# Substitutions in a nanobody against a DUF465 protein

The surface covered by this nanobody was a helical face of a DUF465 domain-containing protein from Pseudomonadota, where leucines and an alanine lay among histidines, arginines, tyrosines and a glutamate. In the starting model, CDR1 and CDR3 rested on the helices, while the target's C-terminal tail ran alongside CDR3 and reached CDR2 and the framework.

Target sequence: MSHTPFELSEEFPEYAPLIQKMNKGDAHFQRLTEAYHTLNRYVHRAESDIEPTSHQYLEEMKVRRSHLKDEILQMLKTGSEKPESDTPSSENPSIHSDF

Starting nanobody: QVQLVESGGGLVQPGGSLRLSCVASGFGRAIRFFSATGWFRQAPGKEREGLSRIGGGSSGSTSYSDSVKGRFTISRDNAKNTVYLQMNSLKPEDTAVYYCARSLLYLGNTVSYDYWGQGTQVTVSS

The two are predicted to dock like this:
Amino acid sequence: MSHTPFELSEEFPEYAPLIQKMNKGDAHFQRLTEAYHTLNRYVHRAESDIEPTSHQYLEEMKVRRSHLKDEILQMLKTGSEKPESDTPSSENPSIHSDF
Amino acid sequence: QVQLVESGGGLVQPGGSLRLSCVASGFGRAIRFFSATGWFRQAPGKEREGLSRIGGGSSGSTSYSDSVKGRFTISRDNAKNTVYLQMNSLKPEDTAVYYCARSLLYLGNTVSYDYWGQGTQVTVSS
Repeated sequence: MSHTPFELSEEFPEYAPLIQKMNKGDAHFQRLTEAYHTLNRYVHRAESDIEPTSHQYLEEMKVRRSHLKDEILQMLKTGSEKPESDTPSSENPSIHSDF
Repeated sequence: QVQLVESGGGLVQPGGSLRLSCVASGFGRAIRFFSATGWFRQAPGKEREGLSRIGGGSSGSTSYSDSVKGRFTISRDNAKNTVYLQMNSLKPEDTAVYYCARSLLYLGNTVSYDYWGQGTQVTVSS
């Protein structure tokens, strides 16, 4: 059973219902939360020595995580003041590349 | 509204130069700094080809495909939320529609590009 990342709902418990709603209704928000959770798992594994990484790289990832969290919070504050859009603003397929 | 817009394309003679710009809007400040941006191109009847990438973070690491290495240079200006592709020594085979793309996160060498511009035409012809 895969976990829905708990850390955003633990960080922002007052926004938990809105997070679920915006994840369904806003493609950019969904991509931000997916990026946050991916990075959070990476940091926790590195801090637990499951996947060792350099100290410098780990600190940069923690800074990125903090900035992702701040951006998610800003969108949540804006969304709680105004109703969410029913339609995602863009249709961008993800493409994986070595570039 | 999240958006990427390419500009700077046009008609140029073989051996000439162009600088493409990719302006991003709707991304927050942190994403503008930490995201990765790539340049791609697609000629008629061909598959889209990855050309270059600039990574996020303080290092801003760059990579280039063999087809453009030494001729193209990727760079960025975080204050303007703009990524550039300087294209020198252009050849007729560089004729294509050029796209920029952006990823919110990359770990390691593989990047998932979630956001794409509409493209700008580059034509290299005498």

All structures were computed, as was every verdict on binding, and nothing was measured. Each step was compared with the template, the best design up to that point. Numbering is sequential along each chain rather than by an antibody scheme, and residues are the nanobody's unless identified as the target's.

## Step 1: Asp114Leu and Tyr115Phe

In CDR3, Asp114 hydrogen-bonded to target Ser94 and Tyr115 to target His28, and both leaned on target Arg31. Replacing them gave a far poorer predicted binder, which could not be placed reliably. Losing both polar groups may have been responsible, although their effects were not separated.

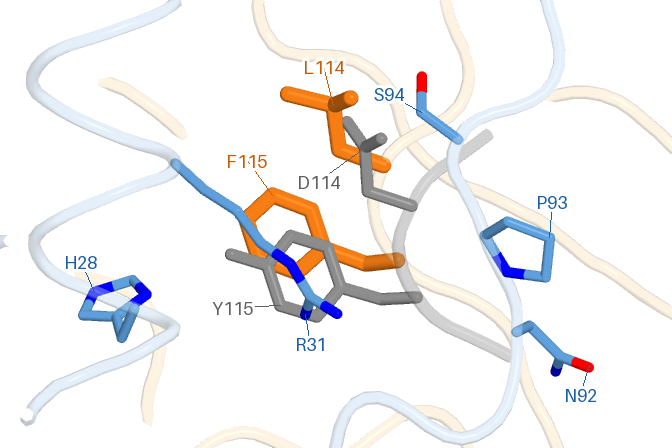
Asp114Leu and Tyr115Phe near target His28, Arg31 and Ser94, with old side chains gray, new ones orange and target residues blue. The close-ups each come from a single predicted structure, whose polar contacts are dashed; the text follows the consensus of the predictions, so the two can differ.

## Step 2: Gly28Lys and Ile31Met

In CDR1, the Gly28 backbone hydrogen-bonded to target Glu71, and Ile31 lay against target Leu32, Leu68 and Glu71. The pair was expected to hurt. The pose was uncertain, so a poor fit of the longer side chains remained only a guess.

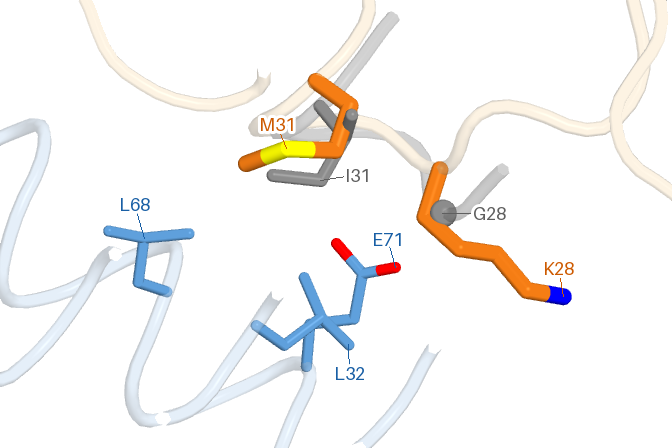
Gly28Lys and Ile31Met beside target Leu32, Leu68 and Glu71.

## Step 3: Gly28Ser and Tyr106Ser

Gly28 met target Glu71 through its backbone, while Tyr106 in CDR3 only grazed target Tyr57 and Arg64. The two serines brought a predicted gain and entered the template. Ser28 hydrogen-bonded to target Glu71, Ser106 remained peripheral, and Leu107 gained contact with target Leu39. A small hydroxyl suits a carboxylate partner, but either substitution could have supplied the benefit.

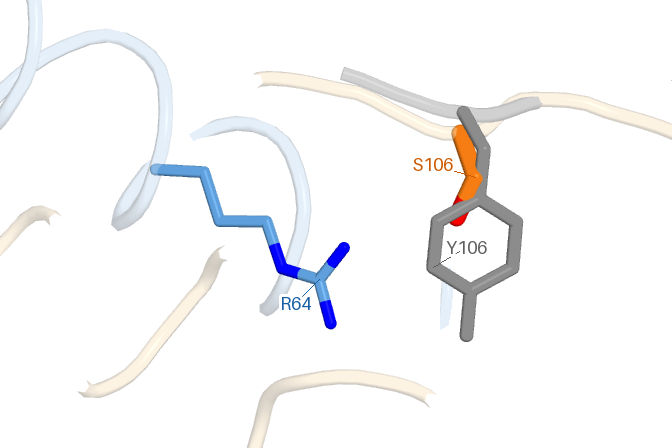
Tyr106Ser near target Arg64.

## Step 4: Asn109Tyr and Ser112Ile

These CDR3 residues faced the tail, Asn109 brushing target Ser97 and Asp98, and Ser112 touching target His96. The change was predicted to be deleterious. The new side chains kept the same partners, so the contacts did not explain the loss.

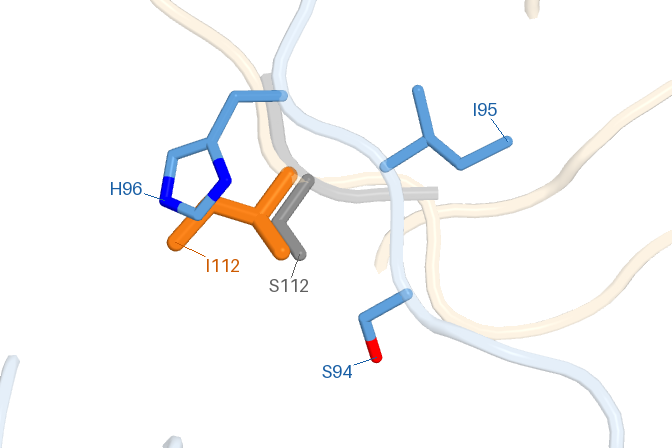
Ser112Ile alongside target Ser94, Ile95 and His96.

## Step 5: Ala30Thr and Ser112Lys

Ala30 in CDR1 rested on target His67, and Ser112 on target His96. Predicted binding was about the same, and the template stood. Both contacts survived, and Lys112 added a salt bridge to target Glu34 and contact with target Ser94. The charge pair perhaps only repaid the cost of shedding water.

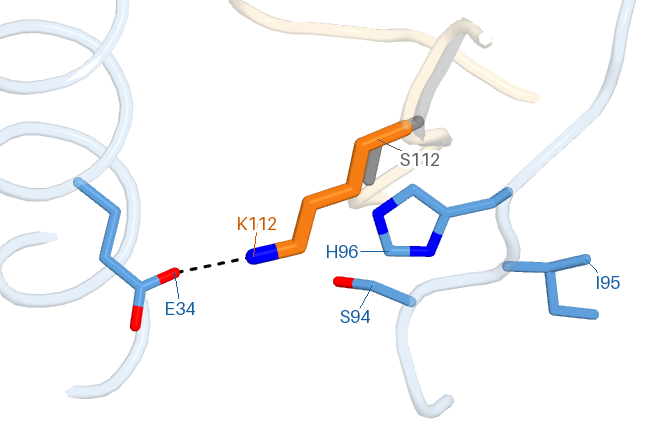
Ser112Lys with target Glu34, Ser94 and His96.

## Step 6: Leu105Trp and Tyr115Thr

Leu105 in CDR3 covered target Ala35, Thr38 and Leu39, while Tyr115 engaged target His28 and Arg31. The result was a large predicted loss, with no dependable pose. Threonine probably could not match the reach of tyrosine, though this pair alone could not assign blame.

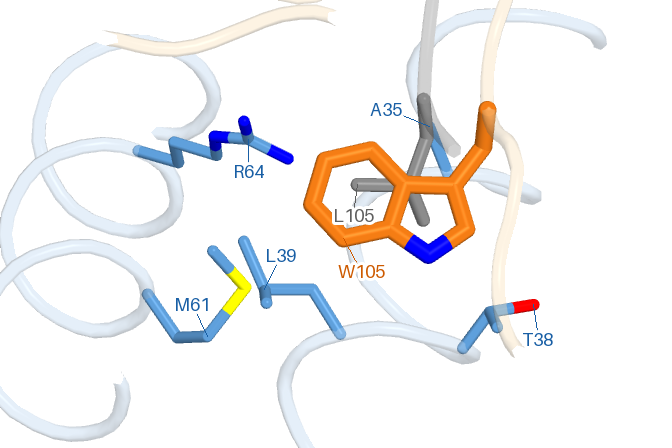
Leu105Trp near target Ala35, Thr38 and Leu39.

## Step 7: Tyr115Leu

Here Tyr115, the partner of target His28 and Arg31, was changed alone. Leucine was expected to hurt badly, and the complex could not be modelled with confidence. Leucine has neither a hydroxyl for the histidine nor a flat ring for the arginine. A need for that combination would fit all three replacements at this position.

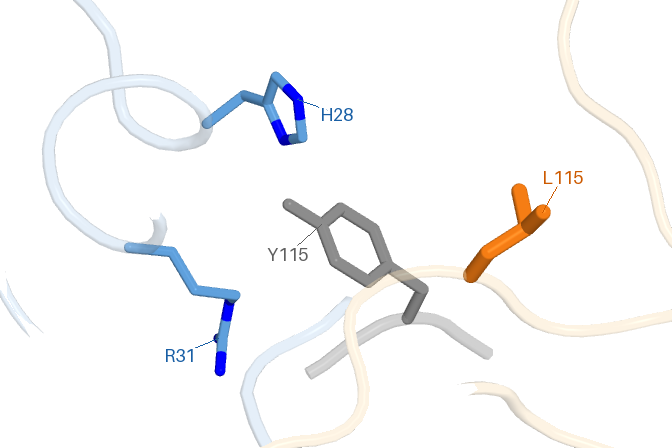
Tyr115Leu beside target His28 and Arg31.

## Step 8: Leu104Ile and Tyr113Phe

In CDR3, Leu104 sat against target Arg31, Leu32 and Ala35. Tyr113 paired backbones with target Ile95, touched target Ser97 and Phe99, and hydrogen-bonded to the latter's backbone. The substitutions were predicted to be neutral and were not kept. Ile104 preserved the helix contacts, whereas Phe113 released target Phe99 and framework Phe40 and Ser65 left the tail, suggesting that these tail contacts were worth little, or were offset by new hydrogen bonds from Arg53.

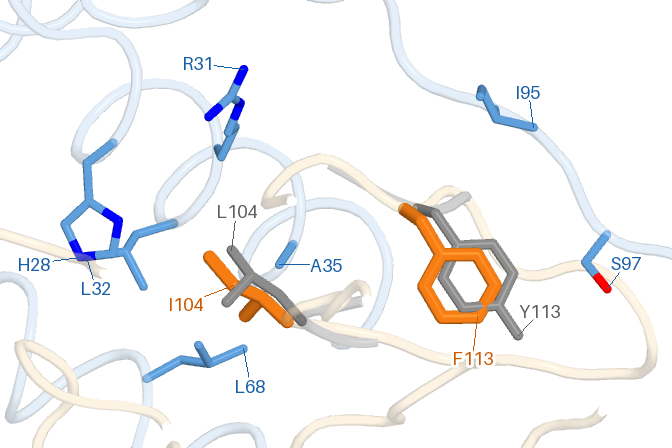
Leu104Ile and Tyr113Phe with target Arg31, Leu32, Ala35, Ile95 and Ser97.

## Step 9: Phe34Gln and Leu104Ile

Phe34 in CDR1 lay on target Arg64 and His67, and Leu104 on target Arg31, Leu32 and Ala35. Neither gain nor loss was predicted, so the template remained. Both replacements kept those neighbours, and Gln34 added hydrogen bonds to the target's His67 and Arg64 backbone, which may have compensated for the missing ring.

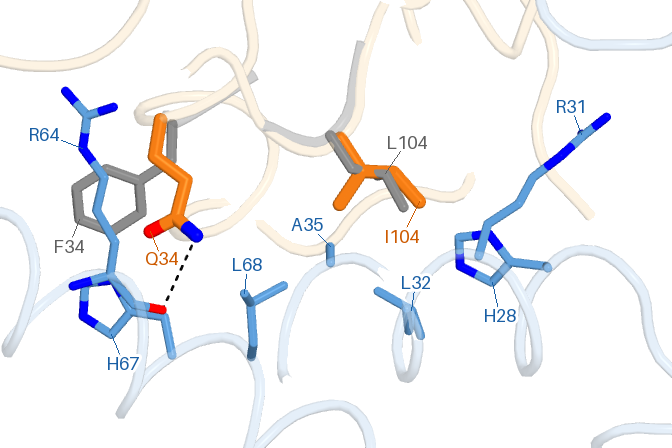
Phe34Gln and Leu104Ile with target Arg31, Leu32, Ala35, Arg64 and His67.

## Step 10: Phe34Met and Leu107Trp

Phe34 touched target Arg64 and His67, while Leu107 in CDR3 touched target Leu39 and Tyr42. The variant, a comparable predicted binder, was set aside. Met34 additionally reached target Leu68, and Trp107 spread onto target Thr38 and Met61. Apparently the original hydrophobic side chains already sufficed.

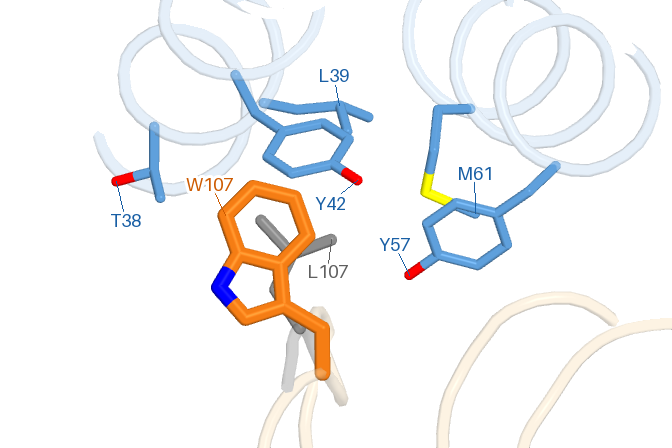
Leu107Trp among target Thr38, Leu39, Tyr42 and Met61.

## Step 11: Arg53Phe and Thr110Asn

Arg53 in CDR2 contacted target Phe99, and Thr110 in CDR3 contacted target His96. Changing both was expected to make little difference, and neither was retained. The pose shifted, both positions lost steady contact, and Val111 gave up its backbone pairing with target Ser97. The tail seemed to contribute little.

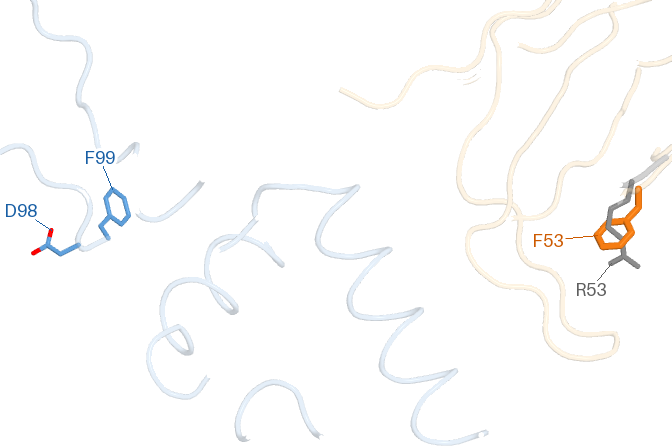
Arg53Phe near target Asp98 and Phe99.

## Step 12: Ser28Asp and Leu104Pro

Ser28 hydrogen-bonded to target Glu71, and Leu104 covered target Arg31, Leu32 and Ala35. This pair was predicted to be strongly deleterious, and no trustworthy pose emerged. Aspartate could have repelled the glutamate, while proline could have distorted CDR3 and reduced its packing.

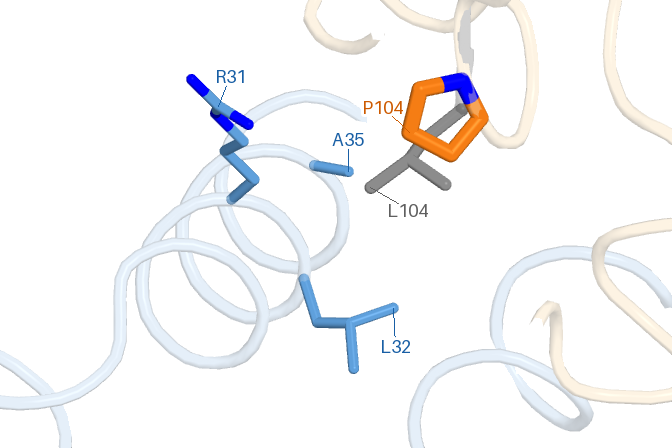
Leu104Pro laid onto the template's pose, with target Arg31, Leu32 and Ala35.

## Step 13: Arg53His and Val111Tyr

Arg53 and the CDR3 residue Val111 both touched target Phe99, and Val111 paired backbones with target Ser97. The predicted effect was neutral, leaving the template unchanged. In a shifted pose, neither new residue held the target steadily, and Tyr113 lost its pairing with target Ile95. Again the tail looked dispensable.

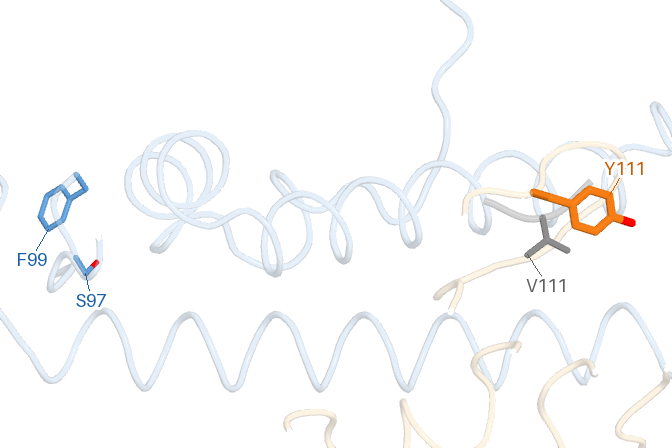
Val111Tyr near target Ser97 and Phe99.

## Step 14: Leu105Trp and Tyr113Trp

Leu105 lay over target Ala35, Thr38 and Leu39, while Tyr113 held target Ile95, Ser97 and Phe99. The tryptophans made a better predicted binder, which became the template. Trp105 covered the same helical patch, Trp113 had no lasting target contact, and the Gly108 backbone gained a hydrogen bond to target Tyr57. A broad indole plausibly filled the space over the small alanine, though neither substitution was tested alone. The result also pointed to Tyr115Thr as the trouble in step 6.

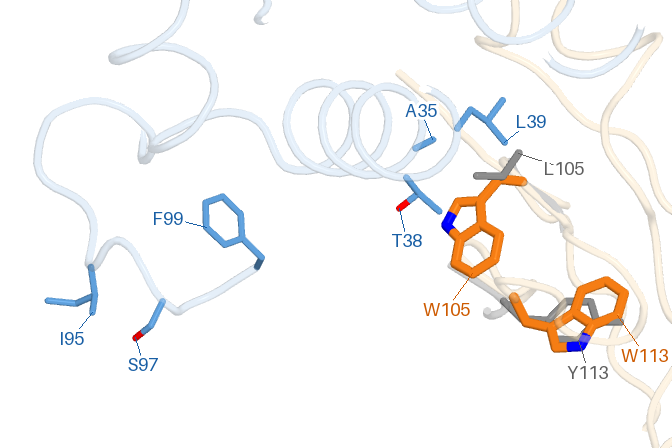
Leu105Trp and Tyr113Trp with target Ala35, Thr38, Leu39, Ile95, Ser97 and Phe99.

## Step 15: Phe34Ile and Gly108Tyr

Phe34 now touched target Arg64, His67 and Leu68, and Gly108 in CDR3 had its backbone bond to target Tyr57. Predicted binding held level, and the pair was not adopted. Those contacts persisted, while Tyr108 added hydrogen bonds to target Tyr42 and Thr53 and lay against target Tyr42 and Tyr57. The contacts did not explain why this richer interface earned nothing.

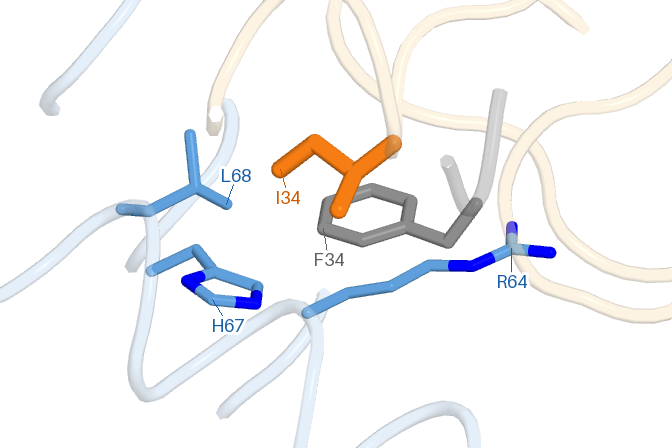
Phe34Ile against target Arg64, His67 and Leu68.

## Step 16: Phe33Ser

Phe33 in CDR1 had no consistent contact with the target. Serine was predicted to be beneficial and was carried forward. Ser33 only skimmed target His67, so direct contact hardly accounted for the gain. Removing an unused aromatic group may have let the loop settle better.

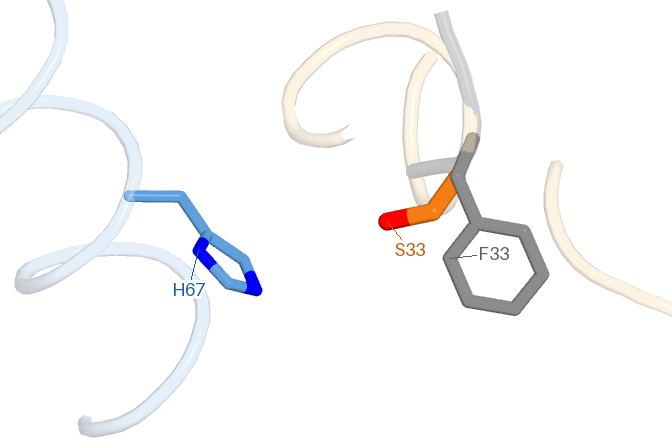
Phe33Ser near target His67.

## Step 17: Ser33Arg and Leu104Ile

Ser33 lay at the edge of target His67, and Leu104 against target Arg31 and Leu32. A large predicted loss followed. Arg33 found no steady partner, Ile104 kept its neighbours and added target Ala35, and Trp105 lost target Leu39. Because Leu104Ile had appeared in two neutral pairs, arginine was the likelier cause, perhaps through its bulk or charge.

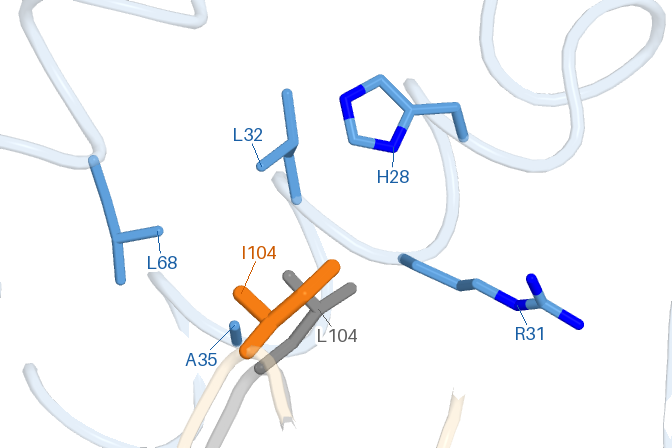
Leu104Ile near target Arg31, Leu32 and Ala35, with the template laid onto the new pose.

## Step 18: Ser28Arg and Ile31Thr

Ser28 hydrogen-bonded to target Glu71, and Ile31 nestled against target His67, Leu68 and Glu71. The variant was a much poorer predicted binder. Arg28 touched the glutamate without forming a salt bridge or hydrogen bond. Thr31 did hydrogen-bond to it, but left target His67 and Leu68. Losing the serine's bond, the isoleucine's packing or both could have been the cause.

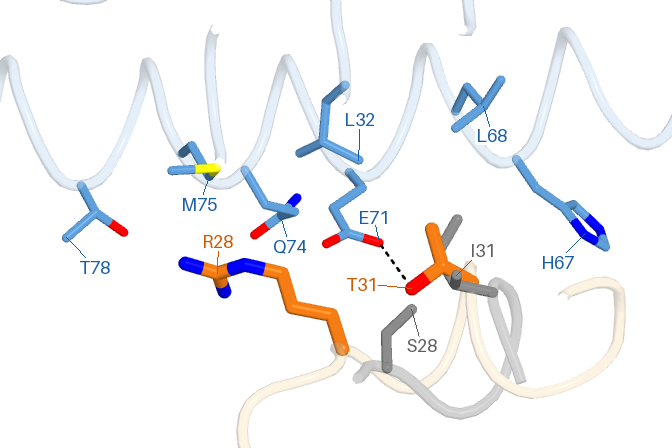
Ser28Arg and Ile31Thr with target His67, Leu68 and Glu71.

## The design with Gly28Ser, Phe33Ser, Leu105Trp, Tyr106Ser and Tyr113Trp

The best design was the template from step 16, a far better predicted binder than the start, with a confidently modelled interface.

Final nanobody: QVQLVESGGGLVQPGGSLRLSCVASGFSRAIRSFSATGWFRQAPGKEREGLSRIGGGSSGSTSYSDSVKGRFTISRDNAKNTVYLQMNSLKPEDTAVYYCARSLWSLGNTVSWDYWGQGTQVTVSS

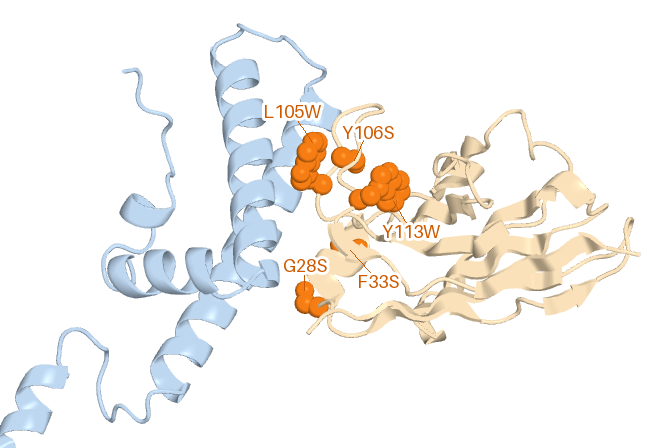
The whole final complex, with the target pale blue, the nanobody pale orange and side chains that differ from the start as orange spheres.

The predictions favored a binder seated on the helices. The clearest preference was for Tyr115, with its ring and hydroxyl at target Arg31 and His28. Hydrophobic side chains at 104, 105 and 107 followed the target helix from Leu32 to Tyr42, with tryptophan at 105 in the best design. Ser106 and the Gly108 backbone added hydrogen bonds to target Arg64 and Tyr57, respectively.

In CDR1, the favored arrangement was a small hydrogen-bond donor at 28 for target Glu71, Ala30 and the hydrophobic Ile31 against target His67, and a small polar residue at 33. Position 34 accepted several shapes and polarities.

The predictions argued against replacing Tyr115 and, on the weaker evidence of paired substitutions, against charge at 28, methionine or threonine at 31, arginine at 33 and proline at 104. They gave little reason to pursue the target's tail or to add contacts for their own sake, and favored preserving the hydrophobic packing on the helices together with the hydrogen bonds around it.